# Side-chain swaps in a minibinder against a phage head-tail adapter protein

A lysine on one strand of the phage head-tail adapter protein sat where two helices of a 72-residue minibinder met the target, making a polar contact with each. Nearby lay leucines and isoleucines, bordered by more charged residues. All structures and binding outcomes described here were computed, and none was measured.

Target sequence: MNHRFNTPLSVYRVTGKKDSDDLFSDRKSTKAGDYKCFVVKTETSEKTDEKPVLYIIKKTIGLLKSADVKLSDEILLLGRRYLVIDMIPRRYWREIQAACEVKGSERS

Starting binder: MSEVDRLIYALLRVYKKASKIDKELADDVAYAVARIKRLLGEGRDDEALRYAKRILRELLRRYREAARRHNQ

In silico complex, binder last:
Amino acid sequence: MNHRFNTPLSVYRVTGKKDSDDLFSDRKSTKAGDYKCFVVKTETSEKTDEKPVLYIIKKTIGLLKSADVKLSDEILLLGRRYLVIDMIPRRYWREIQAACEVKGSERS
Amino acid sequence: MSEVDRLIYALLRVYKKASKIDKELADDVAYAVARIKRLLGEGRDDEALRYAKRILRELLRRYREAARRHNQ
């Protein structure tokens, strides 16, 4: 089990508040932690009615239960940034689903 | 927590429910959340809020229809 958690994953969380339109105040994303994970599966869905063609890459990812990851966090995984969209409790680990929008470089 | 953040969380709840009964709908919800986050990252907060309100209403409608079919 523990040897499966070999893939680096970084978590980023938005902590800034925007209660007013302050020109110099942006929402801020700060690193919440670095963890090791394993990728359970990768799913790709195509939105052909969009231009350019859009792909949604969804990864199901296993993490140790101690990993501090929350819904709407962003993760950096294998060079790509994903949005955490779901969390699934498992007996021995925590699973998350994270999604990334990718625009097609090929246009038919 | 801002209004757009509350709408994002509502959409993520719809995603979780939809993912059990209608994969295409769940993917559409995930896309909607990604677009809201992109607009916010570009500083287009008013546009993100308007889109989030509209798309949540539409996706909830689609979810209710999908849930009725699933329970038949």
């Amino acid at each position: 089990m523990n040897h499966r958690f070999n893939t680096p994953l970084s978590v980023y969380r938005v902590t800034g508040k925007k209660d007013s339109d302050d020109l110099f105040s942006d929402r801020k994303s700060t690193k919440a932690g670095d963890y090791k994970c394993f990728v359970v599966k990768t799913e790709t869905s195509e939105k052909t009615d969009e231009k350019p063609v859009l792909y949604i890459i969804k990864k199901t990812i296993g993490l140790l239960k101690s990993a501090d990851v929350k819904l709407s966090d962003e993760i950096l995984l294998l060079g790509r940034r994903y949005l955490v969209i779901d969390m699934i409790p498992r007996r021995y680990w925590r699973e998350i689903q994270a999604a990334c929008e990718v625009k097609g470089s090929e246009r038919s | 927590m801002s209004e757009v953040d509350r709408l994002i969380y509502a959409l993520l709840r719809v995603y979780k429910k939809a993912s059990k009964i209608d994969k295409e709908l769940a993917d559409d919800v995930a896309y909607a959340v990604a677009r809201i986050k992109r607009l916010l990252g570009e500083g287009r907060d008013d546009e993100a809020l308007r889109y989030a309100k509209r798309i949540l209403r539409e996706l909830l409608r689609r979810y209710r229809e999908a849930a009725r079919r699933h329970n038949q």

That lysine, target Lys58, engaged Tyr15 on binder helix 1 and Asp27 on helix 2. Helix 1 also covered target Leu71 and Ile85, while helix 2 lay against target Leu54, Ile56 and Leu83. Each round made one swap in the parent, meaning the best binder up to that point.

## Round 1: Asp27 to Tyr

The predicted verdict on Asp27 to Tyr was a setback. The aspartate had formed a hydrogen bond with target Ser45 and a salt bridge with Lys58. The variant could not be placed reliably, perhaps because a bulky neutral ring could not replace that charge pair.

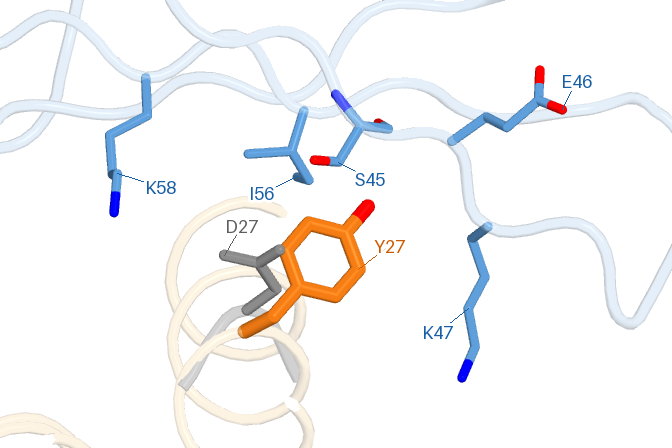
Binder Asp27 (gray) to Tyr (orange), with target Ser45, Lys47, Ile56 and Lys58 in blue. Dashes in these pictures mark polar contacts in a single prediction; the discussion ignores those that don't recur across predictions.

## Round 2: Asp27 to Leu

Modelled binding after Asp27 to Leu was worse than the parent's. The binder's placement was again uncertain. Leucine is nearer to aspartate in size but cannot bond with target Ser45 or Lys58, which suggested that lost polarity mattered beyond bulk.

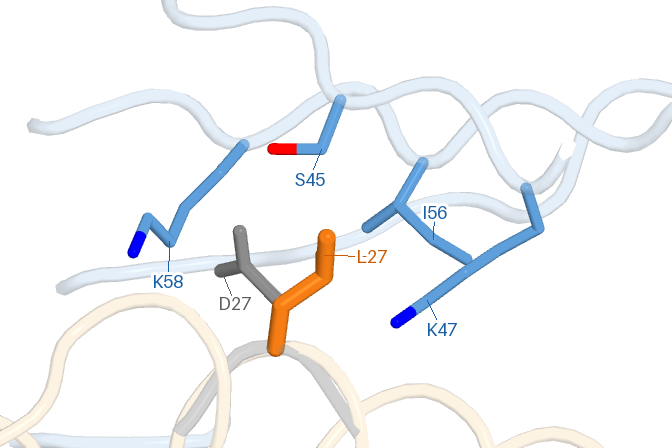
Asp27 to Leu, laid onto the parent's pose, near target Ser45 and Lys58.

## Round 3: Val33 to Leu

If Val33 became Leu, the binder was predicted to bind far better. On helix 2, valine had rested against target Leu83, whereas the longer leucine also reached Ile85, probably burying more nonpolar surface. Elsewhere, binder Met1 gained a backbone hydrogen bond with target Lys18, and binder Lys23 paired with target Glu43 while nearing the like-charged Lys58. This variant became the parent.

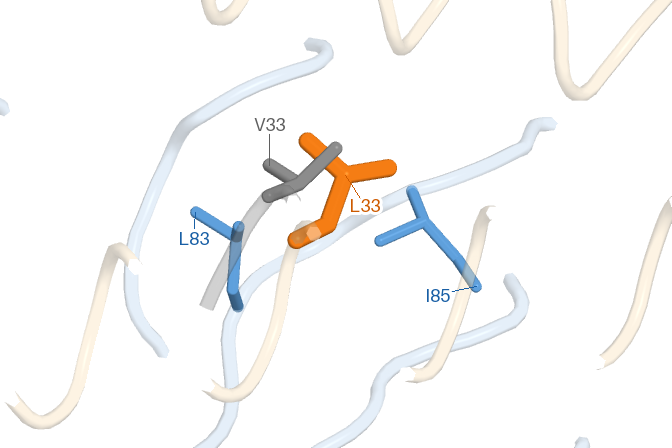
Val33 to Leu beside target Leu83 and Ile85.

## Round 4: Tyr15 to Asn

After Tyr15 to Asn, the expected affinity was much lower. The tyrosine had lain against target Ile85 and Asp86 and hydrogen-bonded to Lys58 and Gln97. No dependable bound arrangement emerged with asparagine, which was plausibly too short to fill the space.

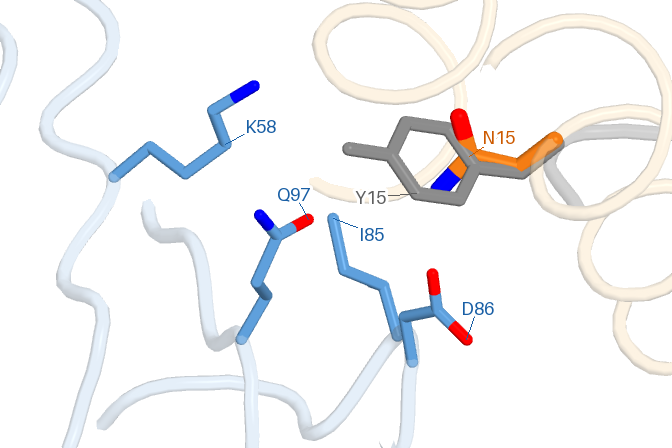
Tyr15 to Asn, laid onto the parent's pose, with target Lys58, Ile85, Asp86 and Gln97.

## Round 5: Arg38 to Glu

The binder with Arg38 to Glu was expected to bind far less avidly than the parent. This helix 2 arginine had leaned on target Glu101, close to the like-charged Lys103. The variant's docking was unresolved, but repulsion from Glu101 may have outweighed any attraction to Lys103.

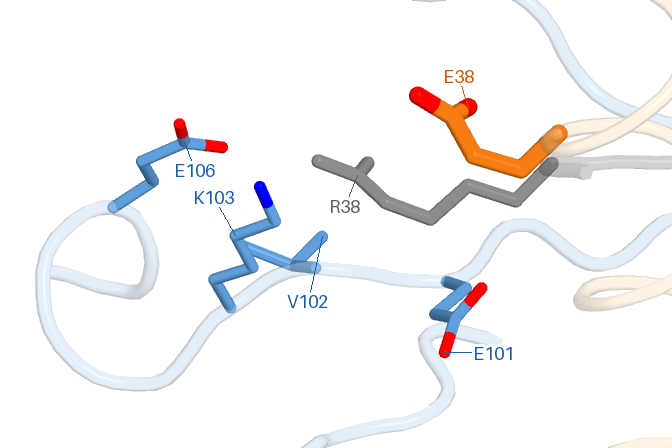
Arg38 to Glu near target Glu101, Lys103 and Glu106.

## Round 6: Tyr31 to Leu

With Tyr31 to Leu, the modelled binder appeared to bind more tightly. On helix 2, tyrosine had contacted target Lys47 and Ile56, whereas leucine met Lys47 and Glu101. The smaller side chain may have let the helix settle better, although binder Met1 lost its hydrogen bond and binder Leu33 eased away from target Leu83 and Ile85. The swap was carried forward.

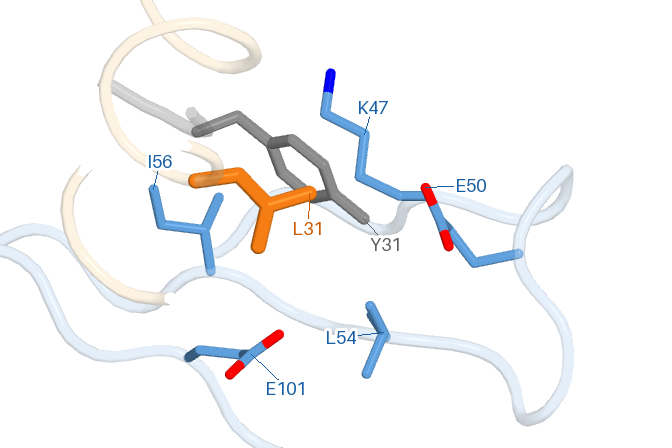
Tyr31 to Leu among target Lys47, Leu54, Ile56 and Glu101.

## Round 7: Lys23 to Asn

Lys23 to Asn amounted to a predicted setback. The lysine, early in helix 2, had formed a salt bridge with target Glu43 despite the nearby Lys58. Short, neutral asparagine held no lasting contact, so the bridge had probably been worth more than the repulsion cost.

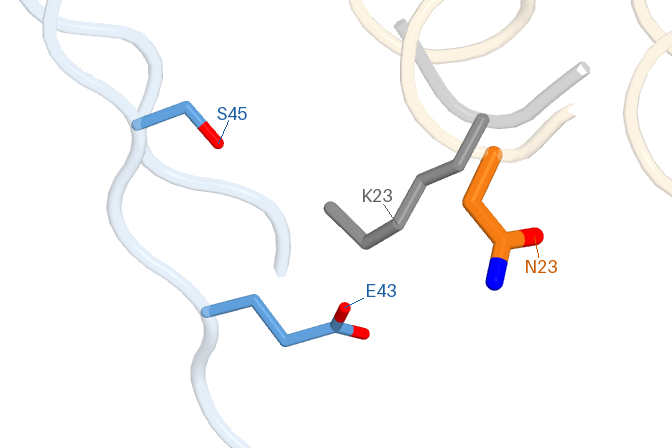
Lys23 to Asn with target Glu43 and Ser45.

## Round 8: Asp27 to Leu

Computed binding after Asp27 to Leu was worse than that of the current parent. Leucine only grazed target Ser45 and Ile56, giving up the bonds to Ser45 and Lys58. A new contact between binder Leu12 and target Ser72 apparently did not compensate.

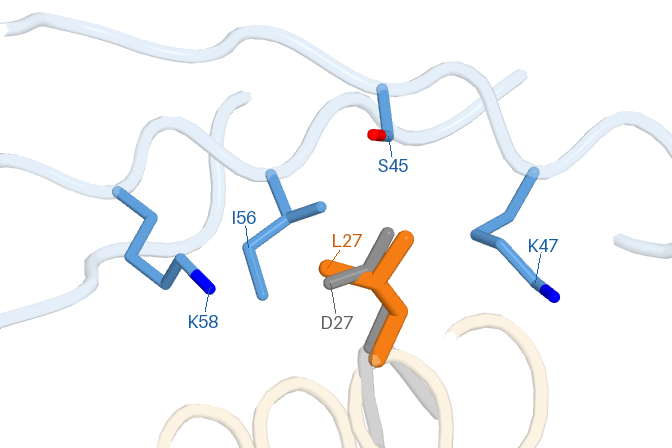
Asp27 to Leu beside target Ser45, Ile56 and Lys58.

## Round 9: Tyr15 to Lys

If Tyr15 became Lys, predicted binding was far worse. Lysine still touched target Ile85 and formed a salt bridge with Asp86, but the hydrogen bonds to Lys58 and Gln97 vanished. Binder Lys23 and Asp27 also lost their bonds to target Glu43 and Ser45, respectively. Despite some new packing along helix 1, a positive charge near target Lys58 may have unsettled this polar network.

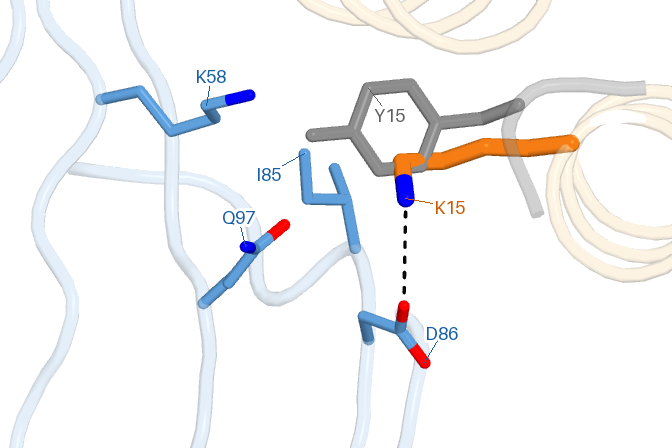
Tyr15 to Lys among target Lys58, Ile85, Asp86 and Gln97.

## Round 10: Ala34 to Val

After Ala34 to Val, the computed affinity was higher. This helix 2 alanine had scarcely reached target Leu83, Ala99, Cys100 and Glu101. Valine sat firmly against all but Cys100, its two extra carbons presumably filling a gap. Binder Lys23 no longer crowded target Lys58, and binder Leu31 lost touch with target Lys47. The variant became the parent.

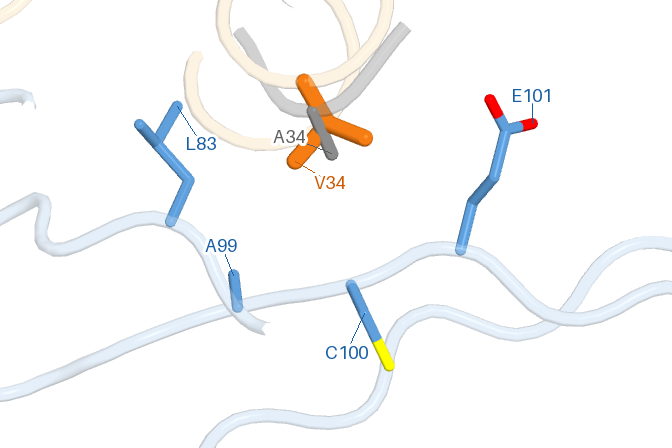
Ala34 to Val with target Leu83, Ala99, Cys100 and Glu101.

## Round 11: Met1 to Lys

The prediction for Met1 to Lys was a neutral change. At the binder's loop-like tip, neither residue kept a stable hold on the target, which likely explained the indifference. The parent was retained.

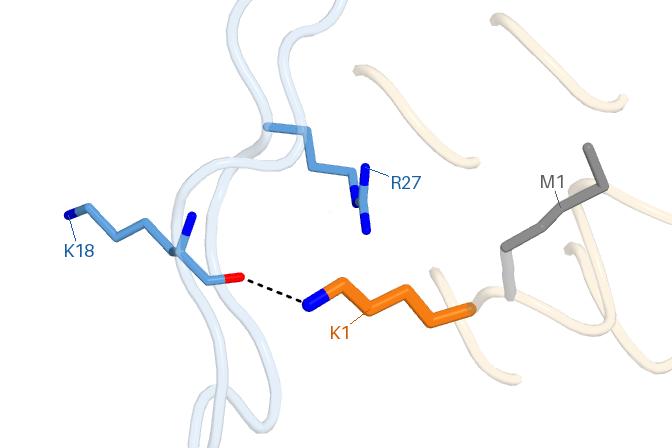
Met1 to Lys, with the old binder laid onto the new pose, and target Lys18 and Arg27.

## Round 12: Tyr15 to Gln

Modelled binding after Tyr15 to Gln was on par with the parent's. Glutamine kept only the contact with target Ile85, while binder Asp27 gained one with target Ile56. Tyrosine's hydrogen bonds thus seemed dispensable in this parent. Glutamine may have sufficed because it is longer than asparagine and lacks lysine's charge. Tyr15 stayed.

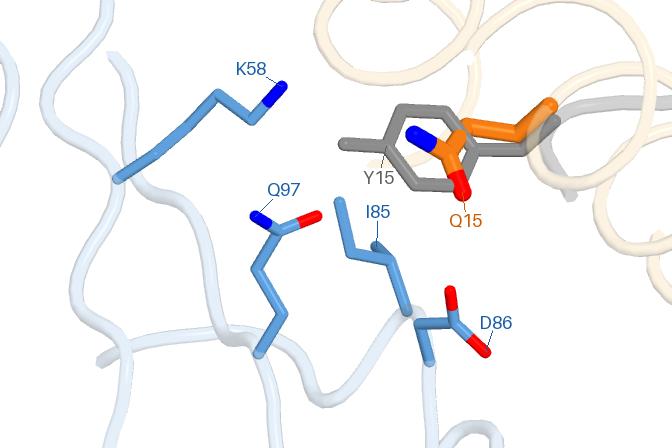
Tyr15 to Gln among target Lys58, Ile85, Asp86 and Gln97.

## Round 13: Arg38 to Ala

The binder with Arg38 to Ala was expected to bind about as avidly as the parent. Arginine by now formed a salt bridge with target Glu101, and alanine offered no replacement. The earlier penalty for glutamate therefore more likely came from adding negative charge than from removing arginine. The swap was not kept.

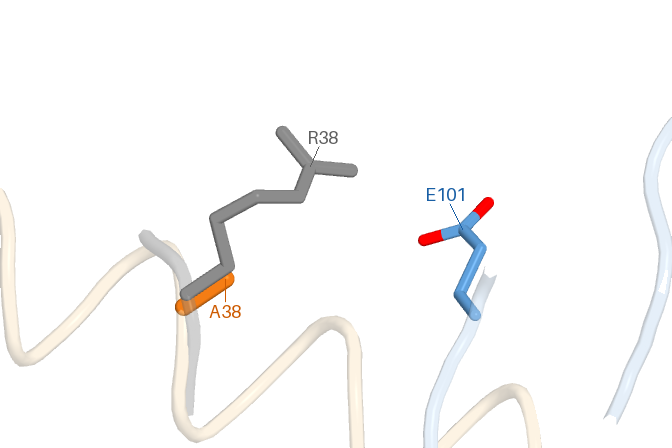
Arg38 to Ala opposite target Glu101.

## Round 14: Lys16 to Tyr

With Lys16 to Tyr, the modelled binder appeared to bind about as tightly. The helix 1 lysine had paired with target Asp86 and hydrogen-bonded to the backbone of Met87, whereas tyrosine merely brushed Asp86. Binder Tyr15 lost its contact with target Asp86, and binder Lys37 gained one with target Glu74. Exposed polar bonds compete with water, which may have made these losses cheap. The parent stood.

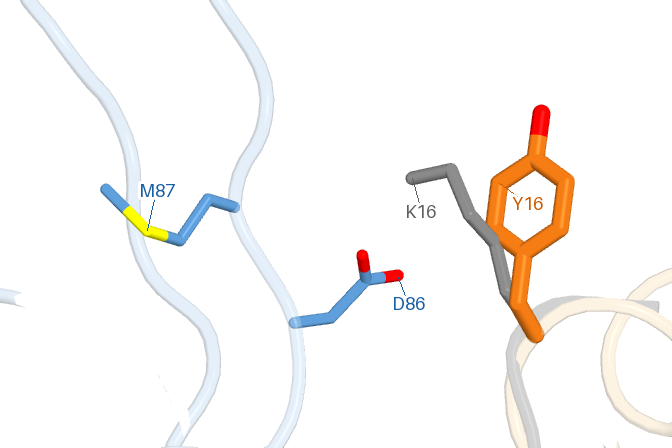
Lys16 to Tyr near target Asp86 and Met87.

## Round 15: Ala30 to Asn

Ala30 to Asn came out as a large predicted setback. The helix 2 alanine had lightly touched target Ile85 and Ala99, and the variant yielded no trustworthy complex. A larger, polar amide probably found neither room nor hydrogen-bond partners over these nonpolar residues.

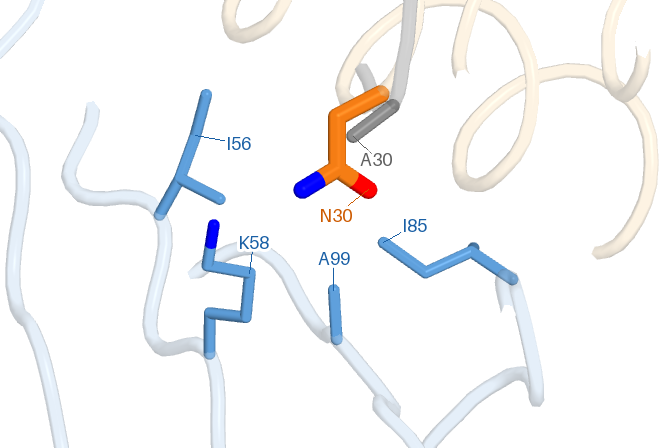
Ala30 to Asn with target Ile56, Lys58, Ile85 and Ala99.

## Round 16: Leu59 to Phe

Computed binding after Leu59 to Phe roughly matched the parent's. Neither side chain engaged the target from this position on helix 3, and an added contact between binder Asp27 and target Ile56 made no evident difference. Leu59 was kept.

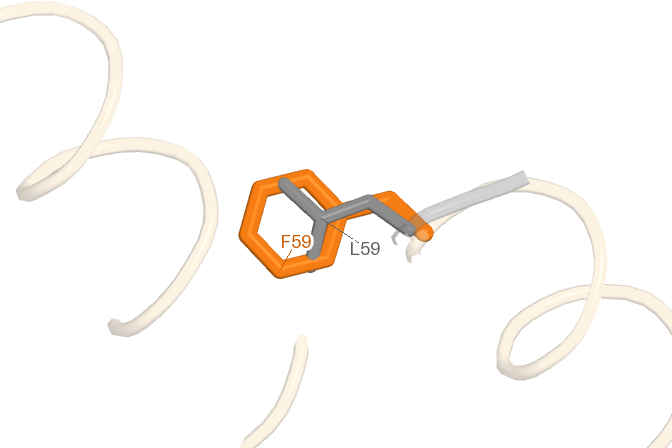
Leu59 to Phe, with no target residue close enough to draw.

## Round 17: Asp5 to Glu

If Asp5 became Glu, the binder was predicted to bind about equally well. The helix 1 aspartate had formed a salt bridge with Arg27 in a target loop, which the longer glutamate did not maintain. That bridge seemed to contribute little, and the parent was unchanged.

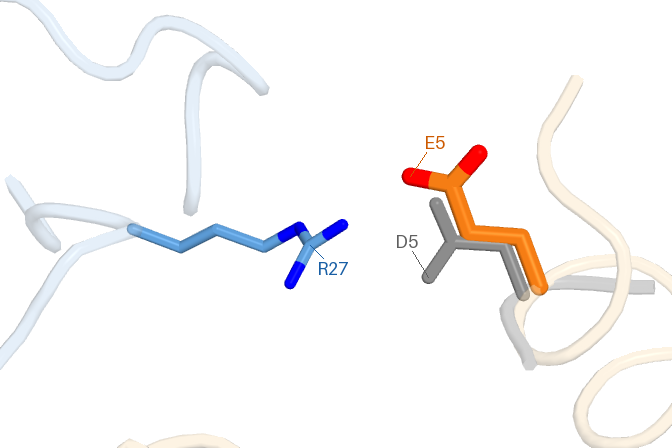
Asp5 to Glu with target Arg27.

## Round 18: Leu33 to Trp

After Leu33 to Trp, the predicted affinity was much lower. Leucine now only skimmed target Leu83 and Ile85, while tryptophan pressed against both, plus Ser72 and Val84. Binder Lys37 gained a hydrogen bond to target Ser72, but binder Leu12 left target Ile85, binder Lys16 lost its bond to target Met87, and binder Lys23 approached target Lys58. The large ring may have won local contacts by displacing helix 1.

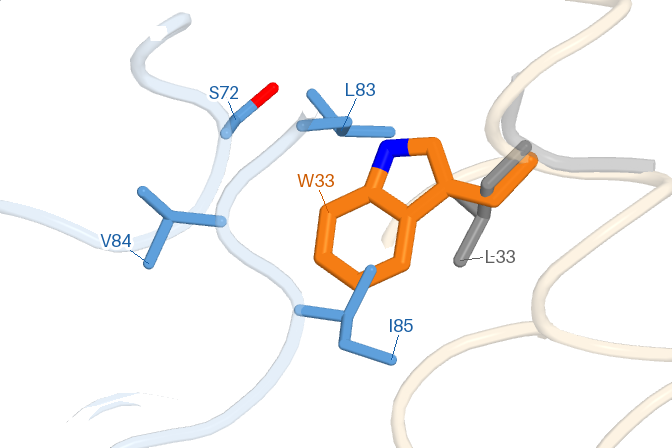
Leu33 to Trp with target Ser72, Leu83, Val84 and Ile85.

## Round 19: Ser19 to Lys

The binder with Ser19 to Lys was expected to bind about as avidly as the parent. The helix 1 serine had no consistent partner, while lysine formed a salt bridge with target Asp86 and a hydrogen bond with Gln97. The cost of immobilizing and desolvating lysine may have cancelled the gain. The swap was not adopted.

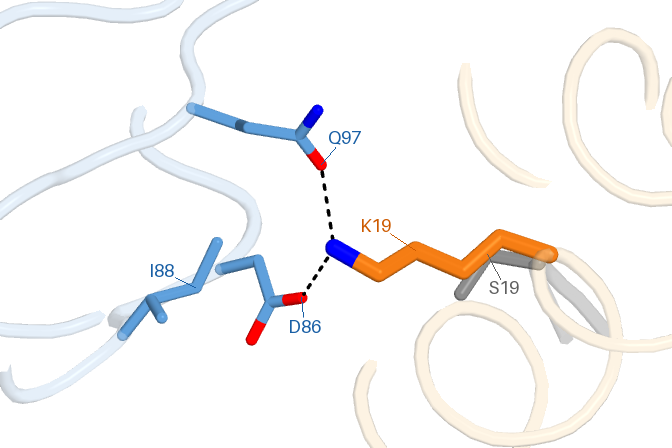
Ser19 to Lys near target Asp86, Ile88 and Gln97.

## The binder with Val33 to Leu, Tyr31 to Leu and Ala34 to Val

The best design carried these three swaps, all on helix 2. It was predicted to bind far better than the starting binder, and its interface was modelled with confidence.

Final binder: MSEVDRLIYALLRVYKKASKIDKELADDVALALVRIKRLLGEGRDDEALRYAKRILRELLRRYREAARRHNQ

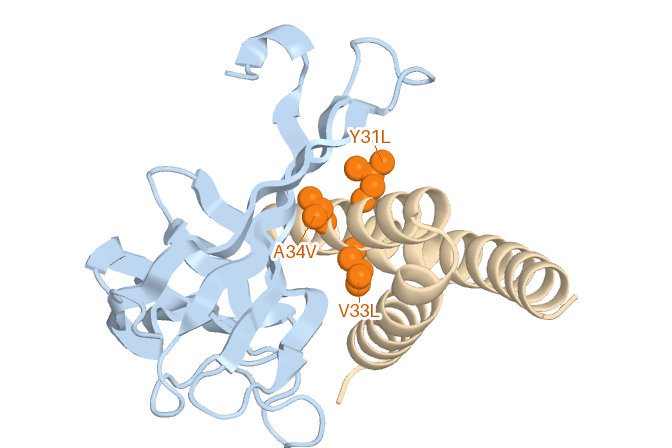
The final complex, with the target pale blue, the binder pale orange and the swapped side chains Leu31, Leu33 and Val34 as orange spheres.

## What the predictions favored

The predictions favored medium-sized aliphatic side chains along binder helix 2: leucine at 31 against target Ile56 and Glu101, leucine at 33 near target Leu83 and Ile85, and valine at 34 over target Leu83 and Ala99. Fit seemed to count for more than bulk, since leucine at 33 outranked both valine and tryptophan. Binder position 30 did far better with small, nonpolar alanine than with asparagine.

Around that core, they favored aspartate at binder position 27 for target Ser45 and Lys58, lysine at 23 near target Glu43 and Ser45, and an uncharged residue at 15 long enough to reach target Ile85, either tyrosine or glutamine. Binder positions 1, 5, 16, 19 and 59 each tolerated the one swap tried, and 38 tolerated alanine, so a salt bridge alone was a poor guide to predicted affinity. The binder choices to avoid were leucine or tyrosine at 27, asparagine at 15, 23 or 30, lysine at 15, tryptophan at 33, and glutamate at 38 beside target Glu101.